The starting design was a 123-residue nanobody (VHH) that sat against a loop-rich surface of a Stenotrophomonas glycosyltransferase of the WecB/TagA/CpsF family. All structures and binding changes came from a computational model assessing predicted interfaces, and none was measured.

Target sequence: MAGTSEAVAALQQLTALLGRRHDDWRTFKAYGERALLISFVNPHAVRMTIDRPGYASDLAGMDVLLPDGNLLAASASRQLGRVIARESFDGNSLAPEVFAFCRTHALKVALVGGVDGVAERAAAVFATEFDVDVAYARSGFFNGEGDVHACYDRLRALNVDVVICGMGAPHQERFLLGLKNSGWTGLGFTCGGYLDQALDGGVKYYPEWVNRFNLRAPYRLFREPGRLWRRYLIEYLPFVVADLRLRMARGPALPGAEP

Starting nanobody: QWQLVESGGGLVQAGGSLRLSCTASGFTVEDYPMGWYRQTAGNEREWVAFISDGGYTLAADSVKGRFTISRDNAKNTVYLQMNSLKPEDTAVYYCAALVYEDDDSVYYPYRYWGQGTPVTVSS

A model of the two together, with the target as the first chain:
């Protein structure tokens, strides 16, 4: 079936990108020499690859592409015959590690994303909570290409080492690729809606018992059920269909990779 | 076809109140973050307040505690309640939908603007 075959092709294309060898941002030392761009995709990326002909190319422009969440990571692992570890840029996993890395290495951070006021508020919170130097923060909304290029010029002039971009796909990947092509060097991370989430009950709003017993995912579903249900029931459908087709065609997962 | 129509502006004395309305057609206000902005002659538009698609609100420091953004989904309308008005609040006020289209025709997120409604605060 044409739609199902298109979804399978999209998932296989994403899996190939997820399977690329890449540098580890945790060992990146080439500040002043090159950029390393890190982005994250969830199962919605299958729909985006189908609907947007240029999206796979935008993702291919990232130096590192990581699966956000267990569903995509498990699918990619089955297809590649090896473990592809999941990563998420959020308060429960990668974000605190990145900020700790920035503090330890005295790196200048910039936040680009969210609606007006969000990045600036997040910068104040992160500077206090993580003791990091947030040298620049602005919204992810631009008044044309001149505004984007002025932002790139500002990031280079400030010698920003780490850019965290929360503009949503594909805009965040396009922004970071354009920044790299402008001659900026350092680490670039996409973070989707992390900046908004940090203000709307991120790290600070989890009760201690939720953190202690690893209940963050159920707690977020309870607090924001409509967003999560939309994600599972509507946005992920092409992924679900494609993954099921591939599992039926290939049989069970590899013995060592399946519980 | 998208349309945003602001209303409720006018002349008011310092210390007074106004409520601005922004009624949308062609789309549902609940589906997009919505914001209020203001512009004085010779200056760029300044962000005033924001309401997320989930109902979270944020206001600029210059108006915090005085201005409140809200939404009525049944009327497809966003409001800006402006209290304790000052002469410095004199501006043309604009409503905008904040568009995060994941379509290749949109390279960067942008604001879809209304036409504006003037507010004058006399001393």
């Amino acid at each position: 079936m044409a739609g199902t075959s298109e979804a399978v092709a999209a998932l296989q294309q994403l899996t190939a990108l997820l399977g690329r060898r890449h540098d580890d941002w945790r060992t990146f030392k080439a500040y002043g020499e090159r950029a390393l761009l890190i982005s994250f995709v969830n199962p919605h990326a299958v729909r985006m690859t189908i609907d947007r002909p240029g999206y796979a190319s935008d993702l291919a422009g990232m130096d590192v592409l990581l699966p956000d969440g267990n569903l995509l990571a498990a699918s990619a692992s089955r297809q590649l015959g090896r473990v592809i570890a999941r990563e998420s840029f959020d308060g429960n996993s990668l974000a605190p590690e990145v900020f700790a890395f920035c503090r330890t290495h005295a790196l200048k951070v910039a936040l680009v994303g969210g609606v007006d006021g969000v990045a600036e508020r997040a910068a104040a919170v992160f500077a206090t909570e993580f003791d990091v130097d947030v040298a620049y923060a602005r919204s992810g909304f631009f008044n044309g290409e001149g505004d984007v290029h002025a932002c790139y010029d500002r990031l280079r002039a400030l010698n920003v080492d780490v850019v965290i971009c929360g503009m949503g796909a594909p805009h965040q990947e396009r922004f970071l690729l354009g920044l790299k092509n402008s001659g900026w060097t350092g680490l670039g991370f996409t973070c989707g809606g992390y900046l908004d989430q940090a203000l709307d009950g991120g790290v600070k709003y989890y009760p201690e018992w939720v953190n202690r017993f690893n209940l963050r995912a159920p707690y977020r579903l309870f607090r924001e059920p409509g967003r999560l249900w939309r994600r599972y029931l509507i946005e992920y459908l092409p992924f679900v269909v494609a993954d099921l087709r591939l599992r039926m065609a290939r049989g069970p997962a590899l013995p060592g990779a399946e519980p | 076809q998208w349309q945003l129509v602001e209303s409720g502006g006018g002349l008011v004395q310092a210390g007074g109140s106004l409520r601005l309305s922004c009624t949308a057609s062609g789309f549902t206000v609940e589906d997009y973050p919505m914001g209020w902005y203001r512009q004085t002659a010779g200056n760029e538009r300044e962000w005033v307040a924001f309401i997320s698609d989930g109902g979270y609100t944020l206001a600029a420091d210059s108006v915090k505690g005085r201005f409140t953004i809200s939404r009525d989904n049944a009327k497809n309308t966003v409001y800006l309640q402006m209290n304790s008005l000052k002469p410095e609040d004199t501006a043309v006020y604009y409503c905008a939908a904040l568009v995060y289209e994941d379509d290749d025709s949109v390279y960067y997120p942008y604001r879809y603007w209304g036409q504006g409604t003037p507010v004058t605060v006399s001393s």

Residues are numbered sequentially along each chain, without an antibody numbering scheme. In the nanobody's CDR3, Leu98, Tyr100, Pro109 and Arg111 gathered around target Phe141, while Asp102, Asp104 and Arg111 formed salt bridges with target Arg52, Arg174 and Asp116, respectively. CDR1, CDR2 and the framework together covered the target stretch from Val115 to Arg121. Each mutant was compared with its parent, the best design at that point.

## Mutant 1

The variant carrying Asp104→Asn and Tyr110→Asn was a weaker predicted binder than the parent. In CDR3, Asp104 had paired with target Arg174, and Tyr110 had grazed target Phe141. The mutant could not be placed reliably, and the effects of losing the charge and the ring could not be separated.

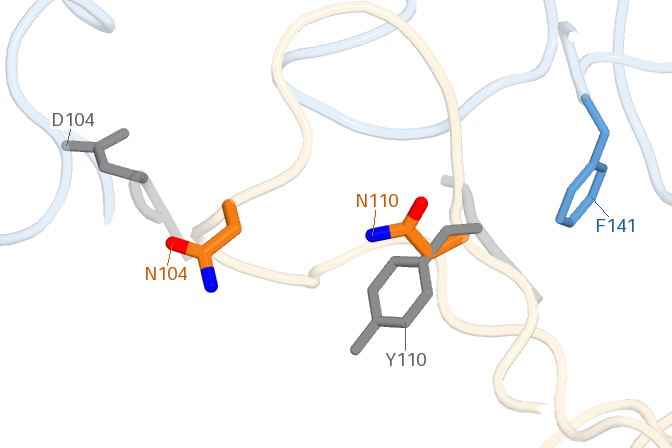
Asp104→Asn and Tyr110→Asn, with the parent overlaid on the mutant pose, showing old side chains in gray, new ones in orange and target Phe141 in blue. The close-ups each come from a single predicted structure, whose polar contacts are dashed; the text follows the consensus of the predictions, so the two can differ.

## Mutant 2

Against this target, Val99→Thr was modelled as a worse binder than the parent. This CDR3 valine had made only marginal contact with target Phe141, and the mutant's pose was uncertain. The contacts did not explain why a polar side chain of similar shape fared worse.

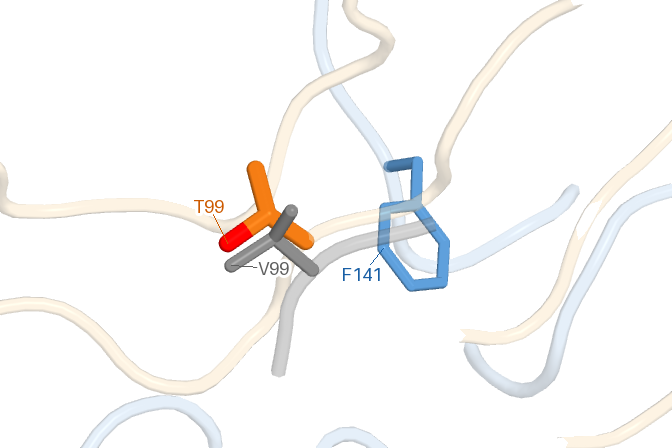
Val99→Thr beside target Phe141.

## Mutant 3

The prediction placed Tyr107→Gln level with the parent, which was retained. Glutamine lost the ring's packing against target Arg174 but kept this CDR3 position's backbone hydrogen bond to target His171, suggesting that the ring was dispensable. Elsewhere, binder Tyr100 replaced Glu101 in bonding to that histidine, and binder Asp53 gained a salt bridge with target Arg227.

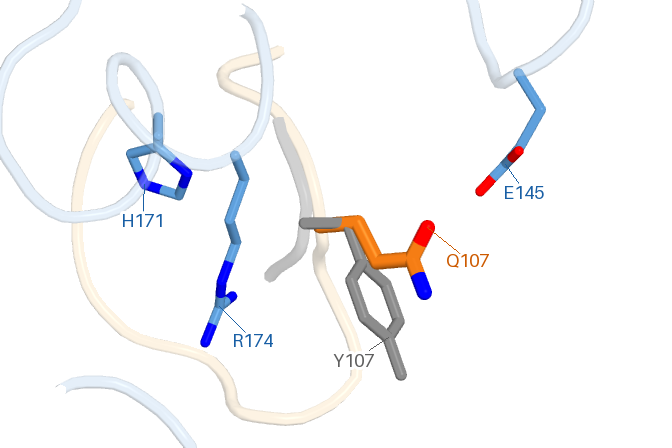
Tyr107→Gln with target Glu145, His171 and Arg174.

## Mutant 4

Predicted binding worsened sharply with Leu98→Asp and Tyr108→Arg. In the parent's CDR3, Leu98 lay against target Val115 and Phe141, and Tyr108 against target Val148. No dependable pose emerged for the mutant. Both substitutions put charge at hydrophobic contacts, a plausible cost that could not be assigned to either alone.

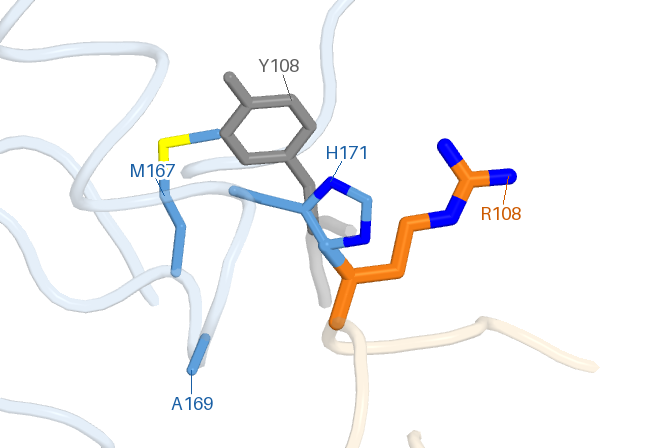
Tyr108→Arg with target Met167, Ala169 and His171, the parent overlaid on the mutant pose.

## Mutant 5

According to the model, Arg111→Ser probably lowered affinity greatly. The CDR3 arginine had formed a salt bridge with target Asp116 and rested against target Phe141. Serine has neither the charge nor the reach for that double role, which may explain the loss, although its own contacts remained unresolved.

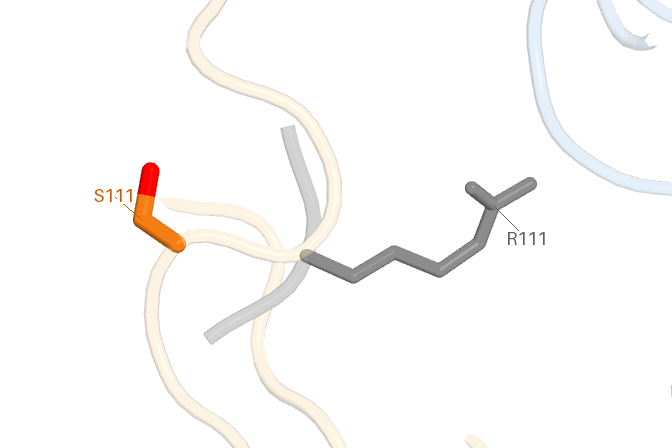
Arg111→Ser, with the parent overlaid on the mutant pose.

## Mutant 6

The variant combining Phe50→Ile and Pro109→Ile was predicted to bind more weakly than the parent. Phe50 in CDR2 had covered target Val115, while Pro109 in CDR3 had nestled among target Phe141, Met167 and His171. The mutant had no well-defined placement. Both sites stayed hydrophobic, so shape or backbone geometry probably mattered at one or both.

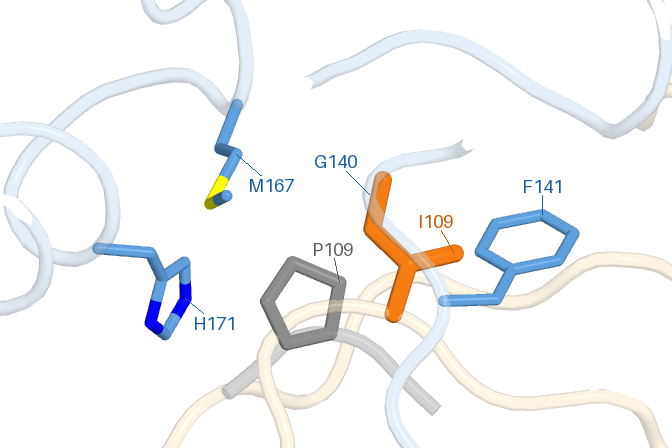
Pro109→Ile with target Gly140, Phe141, Met167 and His171.

## Mutant 7

Tyr107→Glu was modelled to be about as good a binder as the parent and was not carried forward. Glutamate only brushed target His171 and Arg174, where tyrosine had made a backbone hydrogen bond and a packing contact, and it formed no salt bridge with the arginine. Binder Ala59 and Asp61 also lost their bonds to target Arg121, with no evident net cost.

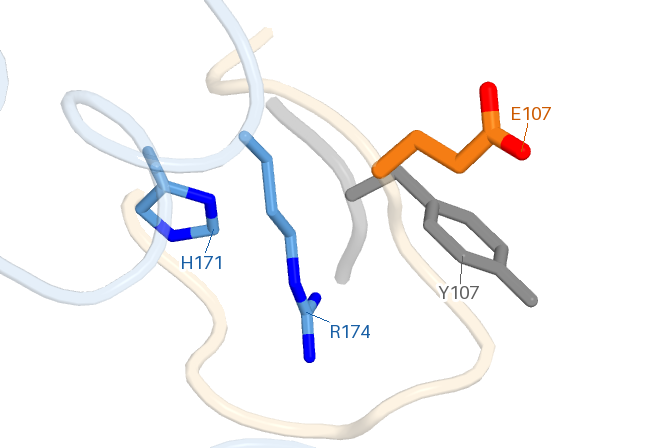
Tyr107→Glu with target His171 and Arg174.

## Mutant 8

The calculation placed Tyr56→His with Tyr107→Gly above the parent, and this mutant became the new parent. In CDR2, histidine lay against target Asp200 as tyrosine had. In CDR3, glycine gave up the packing on target Arg174 and only skimmed target His171, while binder Pro109 gained contact with target Gly140. A more flexible loop may have settled closer, but neither substitution was tested alone.

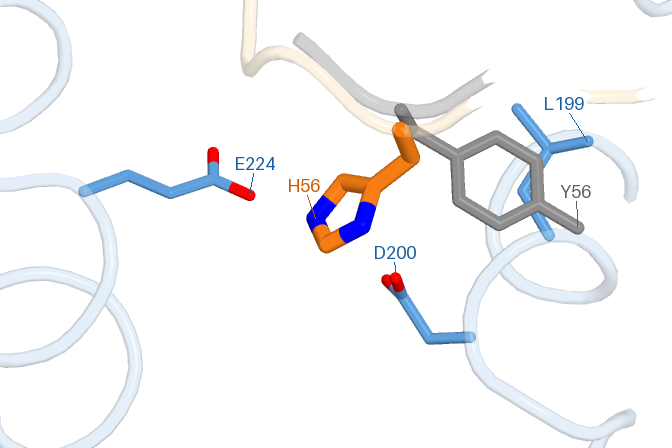
Tyr56→His with target Leu199, Asp200 and Glu224.

## Mutant 9

Computed binding fell steeply with Asp53→Pro and Arg111→Tyr. Asp53 in CDR2 had touched target Arg227. Binder Arg111 had paired with target Asp116, lain against Phe141, and hydrogen-bonded to the Phe141 backbone and Asn143. The mutant's pose was unreliable. Losing this network would fit the Arg111→Ser result, though the proline may also have contributed.

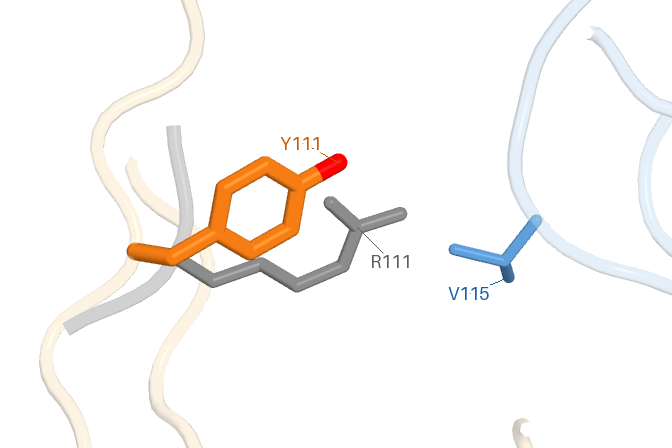
Arg111→Tyr with target Val115, the parent overlaid on the mutant pose.

## Mutant 10

By the model's estimate, Pro109→Ile alone probably caused a large drop in affinity. The proline had fitted against target Gly140, Phe141, Met167 and His171, with a main-chain hydrogen bond to target Phe142. No trustworthy pose was found with isoleucine. The compact ring likely both filled this site and held CDR3 in a suitable shape.

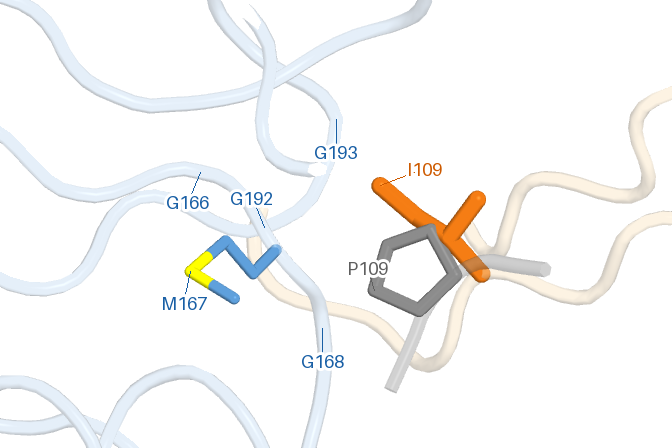
Pro109→Ile with target Gly166, Met167, Gly168, Gly192 and Gly193, the parent overlaid on the mutant pose.

## Mutant 11

The Tyr108→Ile variant was a far weaker predicted binder than the parent. This CDR3 tyrosine had spread across target Phe142, Gly144, Glu145 and Val148. The new contacts could not be established, but a shorter, branched side chain presumably could not cover the same surface as a broad aromatic ring.

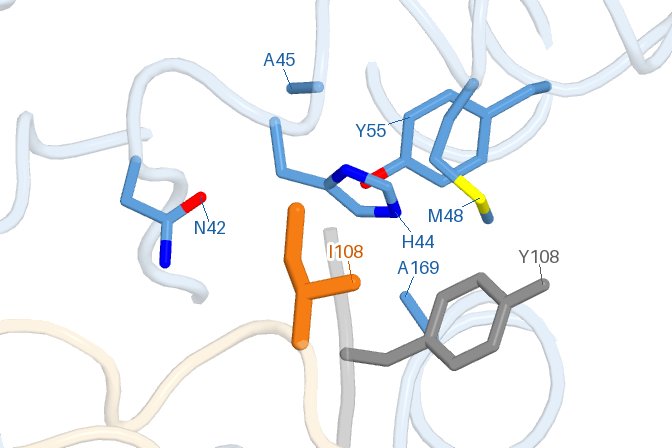
Tyr108→Ile with target Asn42, His44, Ala45, Met48, Tyr55 and Ala169, the parent overlaid on the mutant pose.

## Mutant 12

Against the target, Tyr100→Asn was modelled as a far better binder and became the parent. Asparagine preserved this CDR3 position's packing on target Phe141 and hydrogen-bonded to the backbone of target Met167, replacing a backbone bond to target His171. Its short amide appeared well suited to reaching the target's main chain beside the aromatic ring.

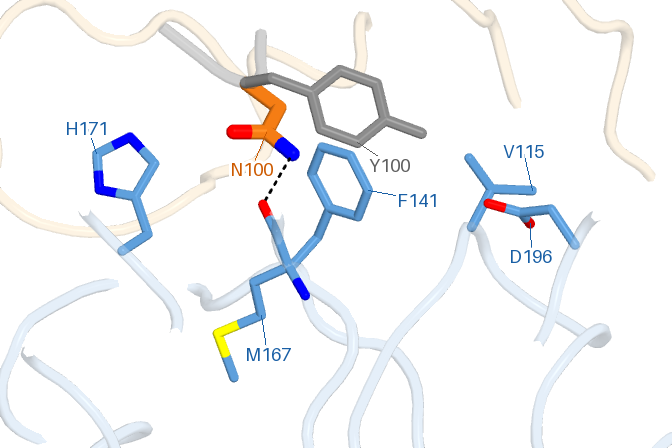
Tyr100→Asn with target Val115, Phe141, Met167, His171 and Asp196.

## Mutant 13

The prediction put His56→Ser on a par with the parent, so histidine stayed. In this background, neither residue made a persistent contact with the target, which suggested that this CDR2 side chain contributed little.

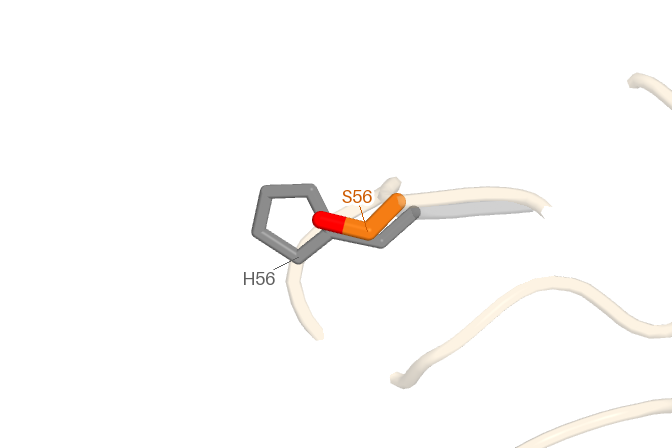
His56→Ser in close-up.

## Mutant 14

Predicted binding held with Asp104→Gly, and the parent was kept. Glycine lost both the packing and the salt bridge with target Arg174, so that ion pair seemed to bring little net benefit. This pointed toward Tyr110→Asn as the liability in mutant 1, although the parent and the replacement at position 104 both differed.

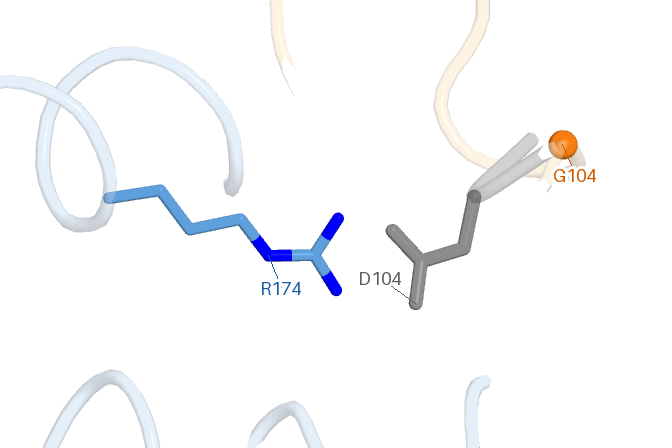
Asp104→Gly beside target Arg174.

## Mutant 15

In the model, Asn100→Ile probably reduced affinity. Isoleucine still lay against target Phe141 but could not hydrogen-bond to the backbone of target Met167. Binder Asp102 also lost contact with target Met48, while binder Asp104 gained a salt bridge with target Arg52. Since tyrosine and isoleucine both supplied packing, asparagine's advantage most likely came from its hydrogen bond.

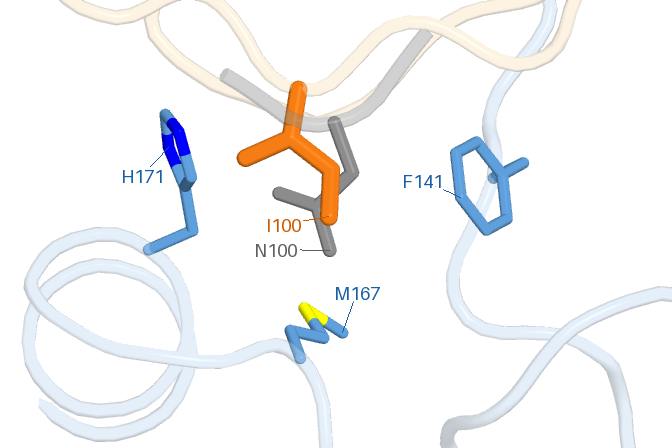
Asn100→Ile with target Phe141, Met167 and His171.

## Mutant 16

The Glu101→Asp variant was essentially no different from the parent in predicted binding and was not adopted. Both CDR3 residues made a backbone hydrogen bond to target His171, an interaction that should depend little on side-chain length.

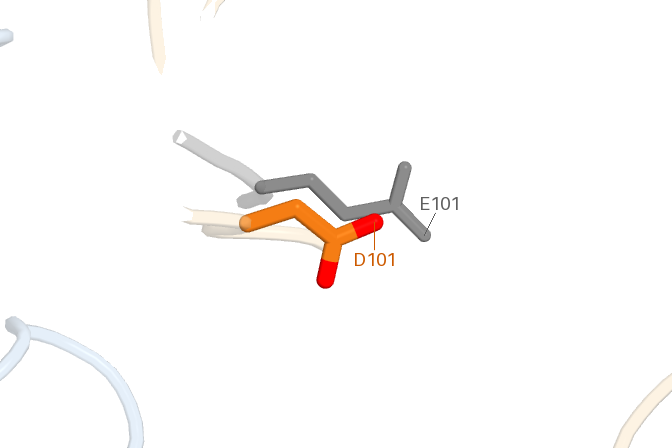
Glu101→Asp in close-up.

## Mutant 17

Pro33→Ile was computed to be a better binder than the parent and was kept. In CDR1, isoleucine made only glancing contact with target Val115, against which proline had packed. Binder Phe50 gained contact with target Asp116, and binder Leu58 lost contact with target Gly117. Neighbouring residues may have settled more favorably, but the contacts did not clearly explain the gain.

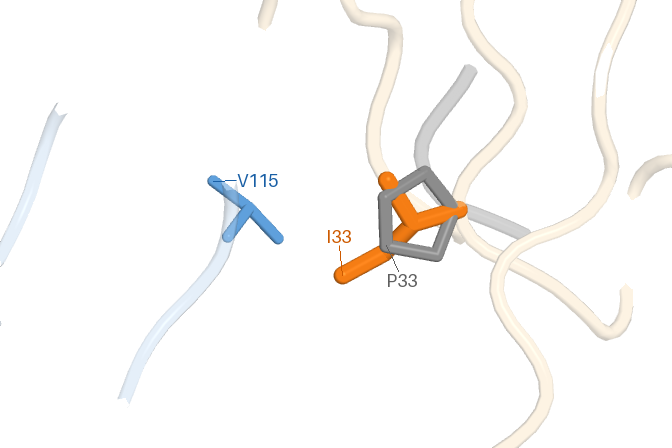
Pro33→Ile beside target Val115.

## Final design and interface preferences

The best design was mutant 17, which carried Pro33→Ile, Tyr56→His, Tyr100→Asn and Tyr107→Gly. It was predicted to bind far better than the starting nanobody, and its interface was modelled with confidence.

Final sequence: QWQLVESGGGLVQAGGSLRLSCTASGFTVEDYIMGWYRQTAGNEREWVAFISDGGHTLAADSVKGRFTISRDNAKNTVYLQMNSLKPEDTAVYYCAALVNEDDDSVGYPYRYWGQGTPVTVSS

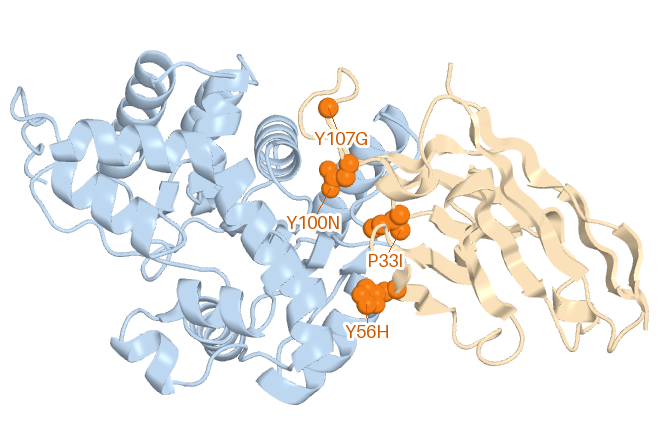
The whole final complex, with the target in pale blue, the binder in pale orange and side chains that differ from the start as orange spheres.

The predictions favored a CDR3 fitted closely around target Phe141 and its neighbours. Single substitutions supported four binder residues: a small amide at 100 to bond with the target Met167 backbone, tyrosine at 108 to span target Phe142 to Val148, proline at 109 to fit among target Phe141, Met167 and His171, and arginine at 111 to link target Asp116, Phe141 and Asn143. Outside CDR3, isoleucine was preferred to proline at binder position 33.

Around this core, binder Leu98 and Phe50 covered target Val115, binder Tyr37 and Trp47 met target Asp116, binder Trp113 bonded to target Asn143, and binder Asp102 and Asp103 paired with target Arg52. None of these was varied alone, so their individual importance remained uncertain. Binder positions 56, 101, 104 and 107 tolerated the single substitutions tried.

The predictions disfavored removing the binder's Arg111, placing isoleucine at 100, 108 or 109, and replacing Val99 with threonine. Introducing charges at 98 and 108 together was also strongly unfavorable. At the core, modelled binding appeared to require matched shape and well-placed hydrogen bonds beyond hydrophobicity alone.